The starting design is a 120-residue nanobody modeled against a DUF1508 domain-containing protein from Morganellaceae. It lies across strands and loops of the target, touching them with all three complementarity-determining regions (CDRs) and part of its framework.

Target sequence: MAAGHYDLKKTKNGQFYFNLVAANGDIILSSEMYTTKAAANKGIHSVQVNSPDKTRHEVRKNKSGKPYFVLKARNHQIIAISETHANEASMKKSIQSVIKIGPTESIRDLTKQN

Starting nanobody: QVQLVESGGGLVQAGGSLRLSCAASGFTSDELNRNWFRRAPGKEREFVAAISWNSGNTFYTDSVQGRFTISRDHAKNTVSLQMNSLRPEDTAVYYCAATVYVGGIFYNYWGQGTRVTVSA

A model of the two together, with the target as the first chain:
Amino acid sequence: MAAGHYDLKKTKNGQFYFNLVAANGDIILSSEMYTTKAAANKGIHSVQVNSPDKTRHEVRKNKSGKPYFVLKARNHQIIAISETHANEASMKKSIQSVIKIGPTESIRDLTKQN
Amino acid sequence: QVQLVESGGGLVQAGGSLRLSCAASGFTSDELNRNWFRRAPGKEREFVAAISWNSGNTFYTDSVQGRFTISRDHAKNTVSLQMNSLRPEDTAVYYCAATVYVGGIFYNYWGQGTRVTVSA
């Protein structure tokens, strides 16, 4: 089975973002929006470096009480966010997946397919 | 539309204090963090402080730890940065930033900045 990968994307408004995608195709992390492709690539590198450290994952709940987590850099800046999960067990499993696959160097540059 | 407005900058002598304020409007979604960054002349923007909106947990860069205090007022949707024991190296334009989650995507919004000059 192929490991996970990053999808580097461009919006119609010219902004860049990326997703960490599991082998089954699920989006497990989403980045912020960046004004340049170079900044988005630096963001991918930051997620690769920080994701293996379990202490950089912070559990939160949204206003509906549903769990999610954020990935933080060493300086406490939020660098990626998970989707909302149905329960804490699903969220914790996703954290373990991010720890395992986040260091992947597999990046698909989808900004040129528009 | 989301707007962040900083205020409270100015000229102060070393050892003095300033209090910056950042008011936000136009938010209809969850705010994750409110942050302060600064840019000294000729340098890249650097992180100064952050506060987690829901938990109130605070984070500081090493050079300001113990001198600066970030705080929030939920009712006014305002964040403040109390800057004590100011040094010439704190001279910079200070920017407020908000990290929010909107429609499945998170964004950082930035204010215009407020200038702080610390004279020797």

All structures here are computed, so every effect on binding is a prediction rather than a measurement. Residues are numbered sequentially along each chain, not by an antibody scheme.

In CDR1, Asp30 forms a salt bridge with target Lys63, while Asn33 and the backbone of Leu32 hydrogen-bond to target Arg60, as does Ser52 of CDR2. Binder Phe37, Phe47 and Phe59 meet the target loop at Gln77, Asn75 and His76, respectively. In CDR3, Phe106 covers target Ser31, Glu32 and Ile78 through Ile81, with its neighbors reaching target Glu32, Met33 and Ile81. Each variant is compared with the parent sequence, the best design up to that point.

## Variant 1: N33Q

N33Q, in CDR1, leaves predicted binding essentially unchanged. Glutamine keeps both the hydrogen bond to target Arg60 and the packing against Ile78, suggesting that the site accepts an amide one methylene longer. The parent sequence retains Asn33.

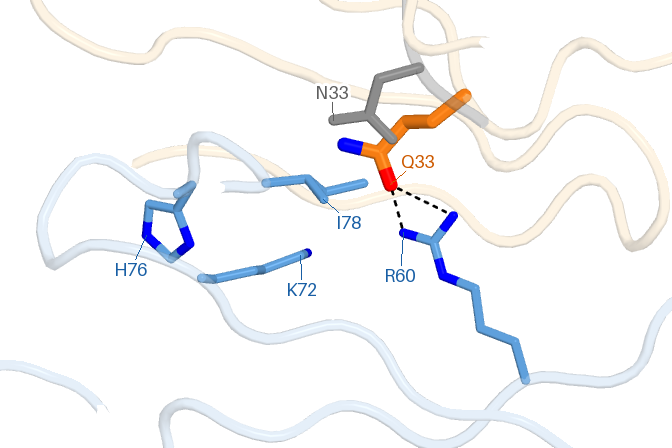
N33Q beside target Arg60, Lys72, His76 and Ile78, with the old side chain in gray, the new one in orange and target residues in blue. Only one of the repeated predictions is pictured each time, with dashes for its possible hydrogen bonds; some don't hold up in repeat predictions, and the text doesn't count them.

## Variant 2: S55G

The CDR2 substitution S55G is computed to be neutral and is not kept. Neither residue makes a lasting contact with the target. Elsewhere, binder Ser52 loses its hydrogen bond to target Arg60 and binder Tyr107 leaves target Met33, with no evident net cost.

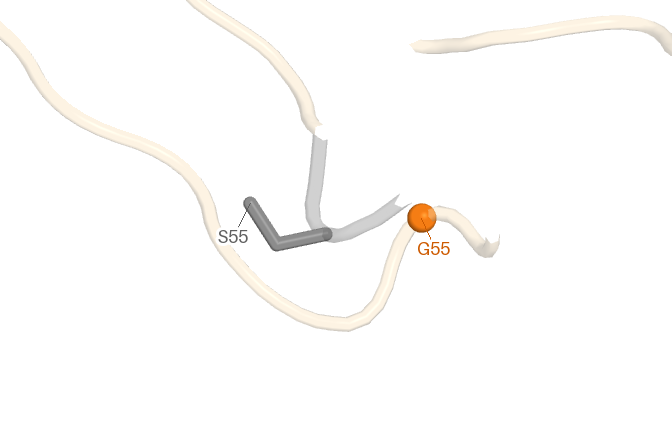
S55G, with no target residue near enough to be drawn.

## Variant 3: N33Y

With N33Y in CDR1, the nanobody is predicted to bind more weakly, so Asn33 stays. The variant cannot be placed reliably on the target. A bulky phenol may fit poorly where either amide bonds to target Arg60 and rests against Ile78.

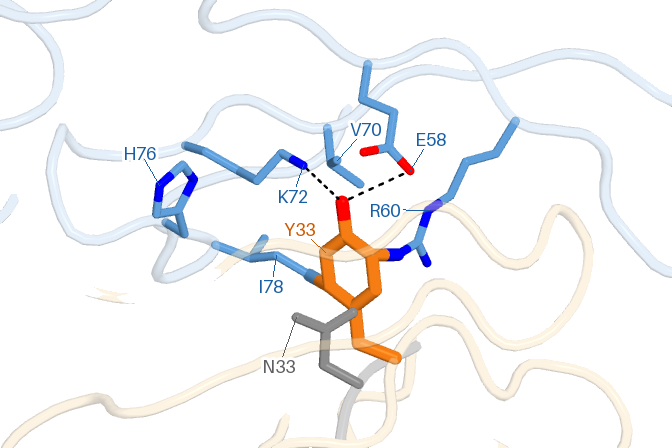
N33Y among target Glu58, Arg60, Val70, Lys72, His76 and Ile78.

## Variant 4: N54S

N54S, in CDR2, performs about as well as the parent sequence in silico and is not adopted. Asn54 only grazes target Lys61, and the shorter serine has no persistent partner. The bond from binder Ser52 to target Arg60 again disappears, which suggests that it contributes little.

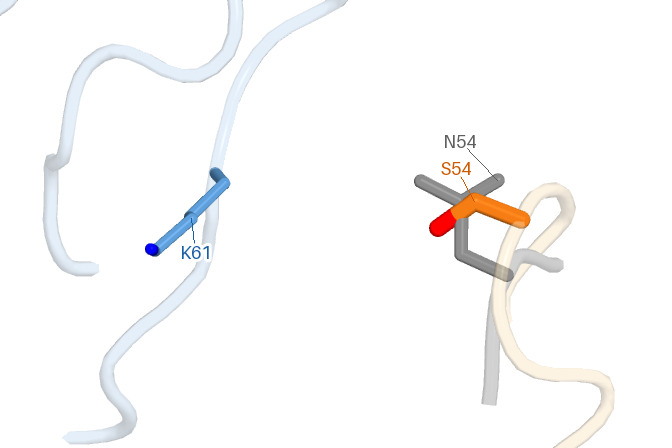
N54S near target Lys61.

## Variant 5: Y101R

The predicted effect of Y101R, in CDR3, is positive, and this variant becomes the parent sequence. Tyrosine packs against target Ile81. Arginine preserves that contact, adds packing against target Tyr68, and hydrogen-bonds to Thr84 and the backbone of Ser82. It probably suits this patch because its aliphatic stem can lie on nonpolar surface while its guanidinium group reaches polar acceptors. Binder Gly104 also gains a backbone hydrogen bond to target Ser30, while binder Ser52 releases target Arg60.

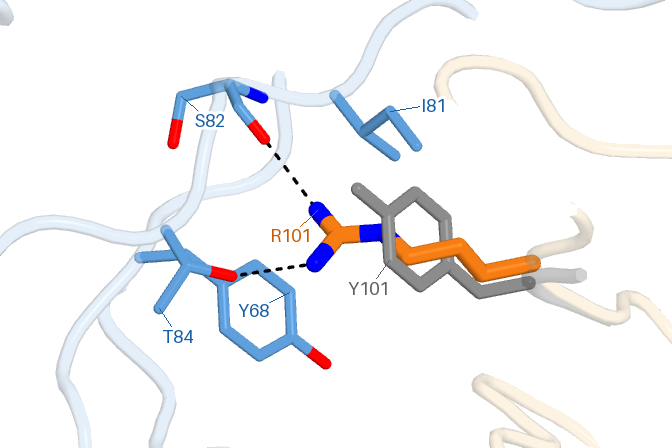
Y101R with target Tyr68, Ile81, Ser82 and Thr84.

## Variant 6: S29D, T99D, G104Q and I105L

Combining S29D in CDR1 with T99D, G104Q and I105L in CDR3 is computed to be favorable, and all four are carried forward. Gln104 keeps the backbone bond to target Ser30 and adds packing against Glu83. Asp29 and Asp99, like their predecessors, only brush target Lys63 and Ile78, respectively. Leu105 skims target Met33 and Ile81, whereas isoleucine packs against Tyr17 and Met33.

Elsewhere, binder Asp30 gains contact with target Asn62 and a hydrogen bond to the Lys63 backbone, and binder Phe47 leaves target His76. The new contacts may outweigh the lost packing, but no single substitution can be credited.

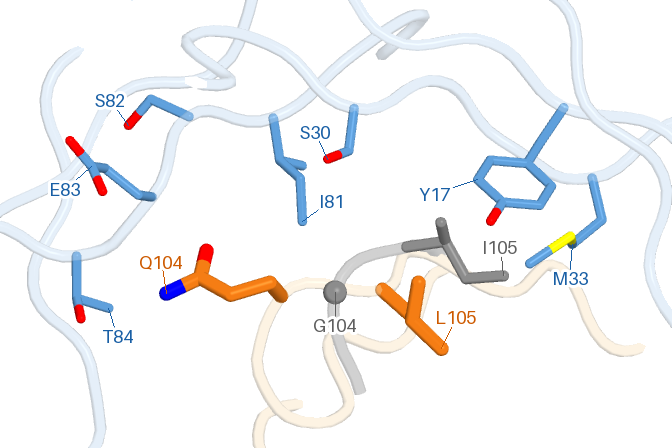
G104Q and I105L with target residues including Tyr17, Ser30, Met33 and Glu83.

## Variant 7: N33Q, N54S, L105Q and F106I

A variant carrying N33Q, N54S, L105Q and F106I, spread over all three CDRs, underperforms in silico and is discarded. Gln33 now bonds to target Lys72 and the His76 backbone instead of Arg60. Ser54 has no stable contact, and Gln105 lies against target Met33. Ile106 gains a backbone hydrogen bond with target Met33 but lacks phenylalanine's contacts with Ser31, Ile78 and Ile79. Binder Asp30 also loses its newly gained contacts. The smaller footprint at position 106 is a plausible cause, although its effect is not isolated.

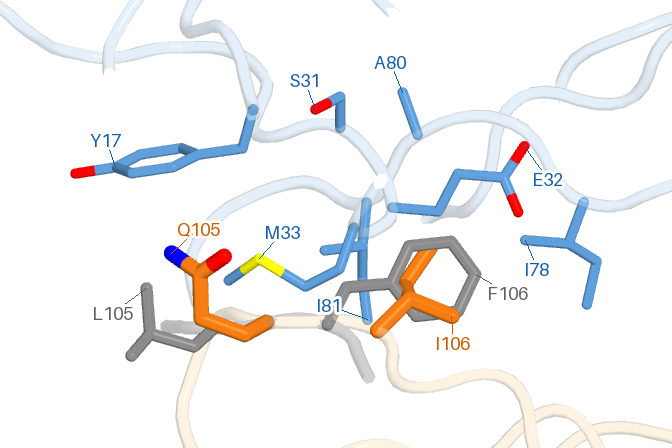
F106I and L105Q with target residues including Ser31, Glu32, Met33, Ile78 and Ile81.

## Variant 8: F59L

F59L, in CDR2, is expected to give a much weaker binder and is rejected. Phe59 rests against target His76, whereas the leucine variant has no dependable binding orientation. Since leucine is also hydrophobic, the size or flat face of the ring may be what matters beside the histidine.

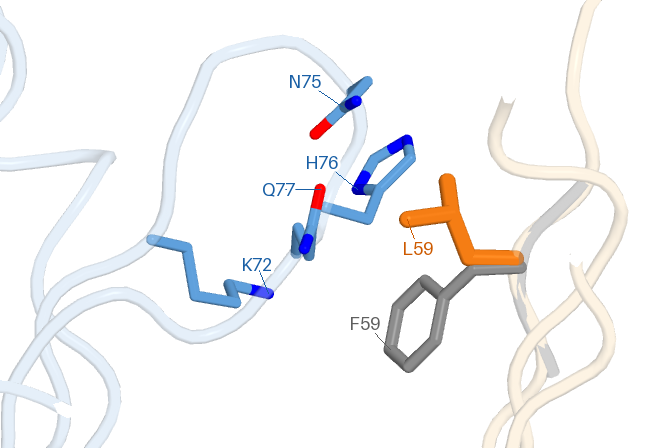
F59L laid onto the parent's pose, near target Lys72, Asn75, His76 and Gln77.

## Variant 9: Y107S

For Y107S, in CDR3, the predicted effect is negative, and tyrosine is retained. Its ring packs against target Met33, which serine scarcely reaches. Methionine generally pairs well with aromatic rings, so this loss may explain the result. Binder Asp30 also gives up target Asn62 and the Lys63 backbone. New contacts from binder Phe47 to target Asn75 and His76, and a backbone bond from binder Phe106 to target Met33, apparently do not compensate.

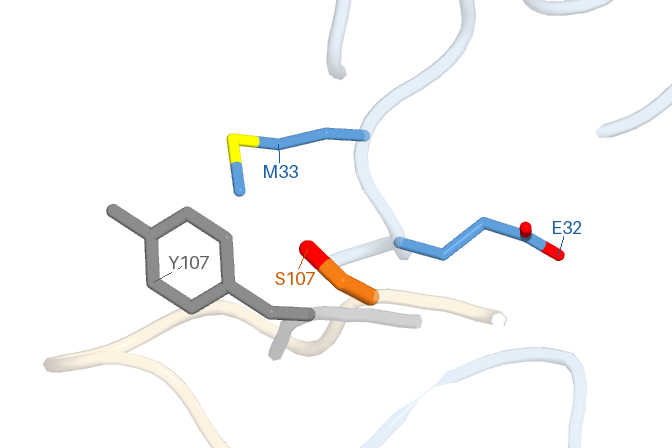
Y107S beside target Glu32 and Met33.

## Variant 10: D30W

D30W, in CDR1, is computed to be strongly unfavorable, leaving the parent sequence unchanged. Asp30 sits against target Asn62 and Lys63 and hydrogen-bonds to the latter's backbone. No trustworthy complex emerges with tryptophan, whose large, uncharged indole is presumably a poor replacement for a compact carboxylate at this polar site.

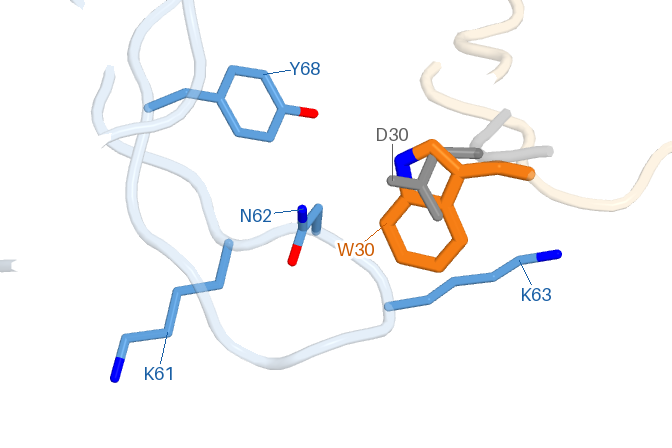
D30W laid onto the parent's pose, near target Lys61, Asn62, Lys63 and Tyr68.

## Variant 11: N33A, N57S, Q104G and Y107R

With N33A, N57S, Q104G and Y107R across the three CDRs, the nanobody is predicted to bind far more weakly, and none is kept. The substitutions remove the amide that bonds to target Arg60, the side chain that meets Glu83 and the ring that covers Met33. Binder Asn57 has no steady contact to lose. The variant's placement is too uncertain to interpret, and the penalty cannot be assigned to one change.

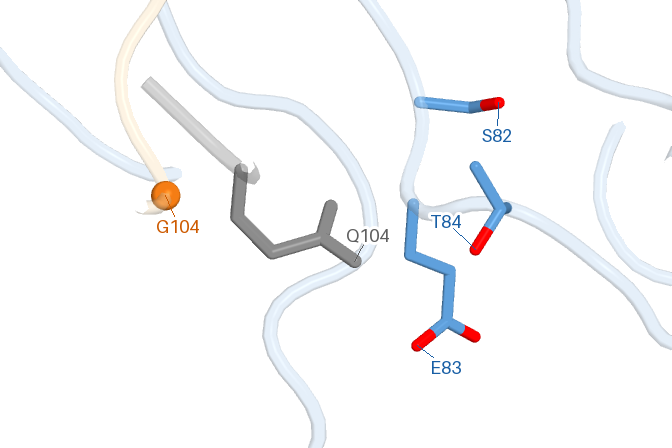
Q104G near target Ser82, Glu83 and Thr84.

## Variant 12: N33Y

Repeated on the current parent sequence, N33Y underperforms by a wide margin in silico and is again dropped. Tyrosine packs against target Glu58, Arg60 and Ile78, but hydrogen-bonds to Glu58 instead of Arg60. Binder Phe47 also gains target Asn75 and His76. The added contacts bring no net benefit, consistent with a preference for a small amide bonded to target Arg60.

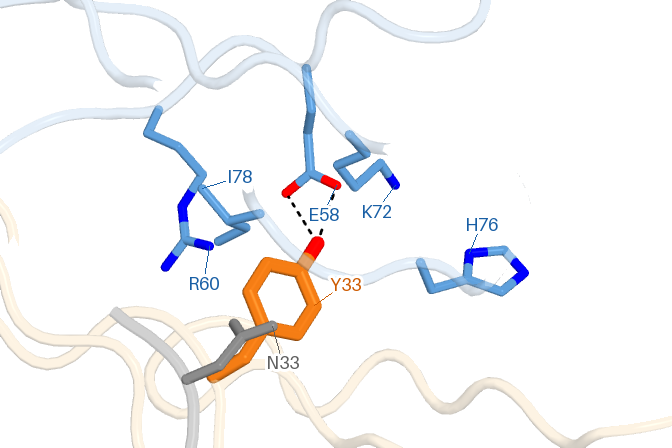
N33Y with target Glu58, Arg60, Lys72, His76 and Ile78.

## Variant 13: L32I

The CDR1 variant L32I is predicted to bind more tightly and becomes the parent sequence. Isoleucine keeps the backbone hydrogen bond to target Arg60 and the packing against Ile78 but loses Tyr68, while binder Phe47 regains target His76. These contacts do not clearly explain the gain, though β-branching might favor the backbone conformation needed here.

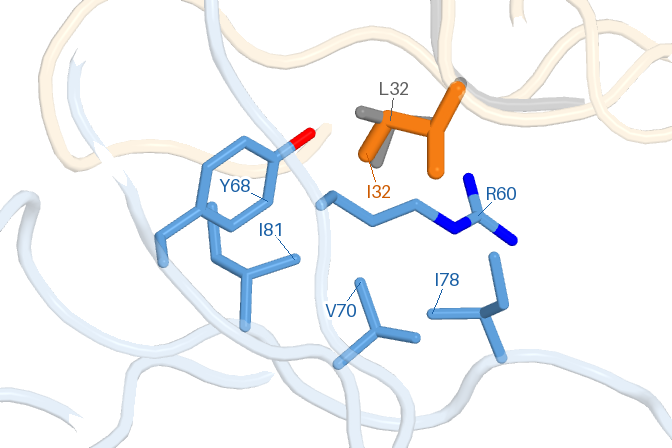
L32I among target Arg60, Tyr68, Val70, Ile78 and Ile81.

## Variant 14: N57S

N57S, in CDR2, has no appreciable predicted effect and is not carried forward. Asparagine makes only glancing contact with target Glu58, and serine makes none that persists, so there seems to be little to lose.

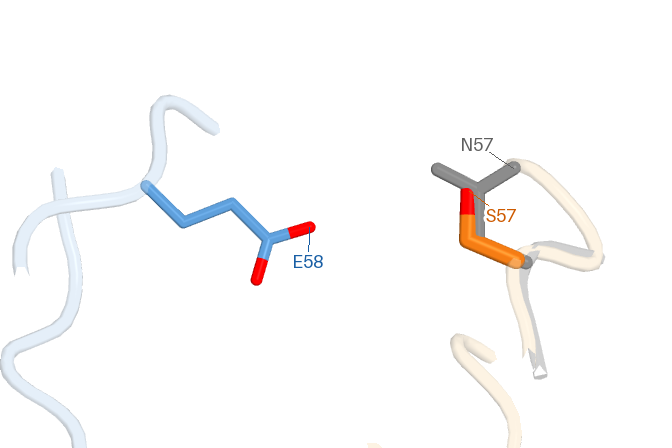
N57S near target Glu58.

## Variant 15: R101L

The predicted effect of R101L, in CDR3, is strongly negative, so arginine remains. Arg101 lies against target Tyr68 and Ile81 and bonds to the Ser82 backbone, while the leucine variant yields no reliable bound model. Leucine lacks both arginine's reach and its hydrogen-bond donors. Together with the tyrosine comparison, this suggests that nonpolar packing alone makes incomplete use of the site.

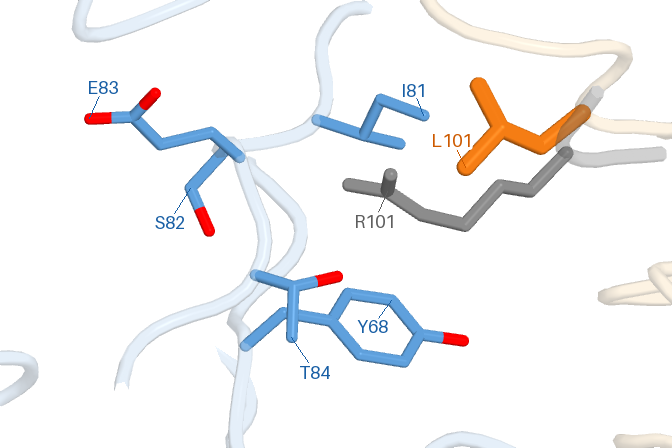
R101L with target Tyr68, Ile81, Ser82, Glu83 and Thr84.

## Variant 16: I32L, N54S, D99T and L105G

The variant combining I32L, N54S, D99T and L105G is expected to be a far weaker binder and is set aside. In CDR3, Gly105 loses leucine's packing against target Tyr17 and Met33, and Thr99 remains marginal beside target Ile78. Leu32 recovers target Tyr68 but reverses a favorable substitution, while Ser54 loses a faint contact with target Lys61. Binder Asp30 and Gln104 lose their hydrogen bonds to target Lys63 and Ser30, although binder Asn108 gains one to target Glu32. Glycine may loosen CDR3, but its share of the penalty is unresolved.

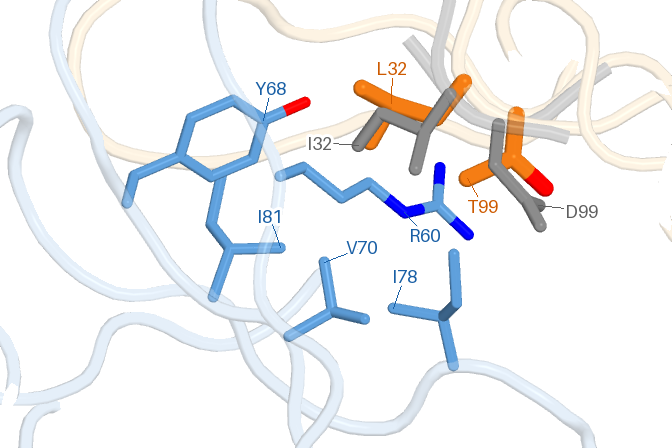
I32L and D99T with target Arg60, Tyr68, Val70, Ile78 and Ile81.

## The resulting design

The best design is variant 13, which carries S29D, L32I, T99D, Y101R, G104Q and I105L. It far outperforms the starting nanobody in silico, although its interface is modeled with only moderate confidence.

Final sequence: QVQLVESGGGLVQAGGSLRLSCAASGFTDDEINRNWFRRAPGKEREFVAAISWNSGNTFYTDSVQGRFTISRDHAKNTVSLQMNSLRPEDTAVYYCAADVRVGQLFYNYWGQGTRVTVSA

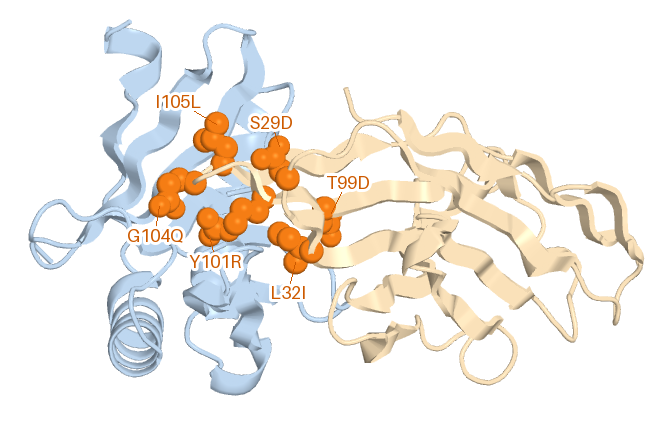
The final complex, with the target in pale blue, the binder in pale orange and side chains that differ from the start as orange spheres.

In CDR1, the predictions favor a compact aspartate at position 30 against target Asn62 and Lys63, isoleucine over leucine at 32, and an amide at 33 that bonds to target Arg60. They also favor an aromatic ring at 59 against target His76, on the loop that framework Phe37 and Phe47 also contact.

In CDR3, they favor arginine at 101, combining packing on target Tyr68 and Ile81 with a hydrogen bond to the Ser82 backbone, and tyrosine at 107 over target Met33. Gln104, Leu105 and the broadly packed Phe106 complete this surface, though their support comes only from combined substitutions.

The changes tested at binder positions 54, 55 and 57 make little predicted difference on their own. The models argue against bulky aromatics at 30 or 33, leucine at 59 or 101, and trimming Tyr107 to serine.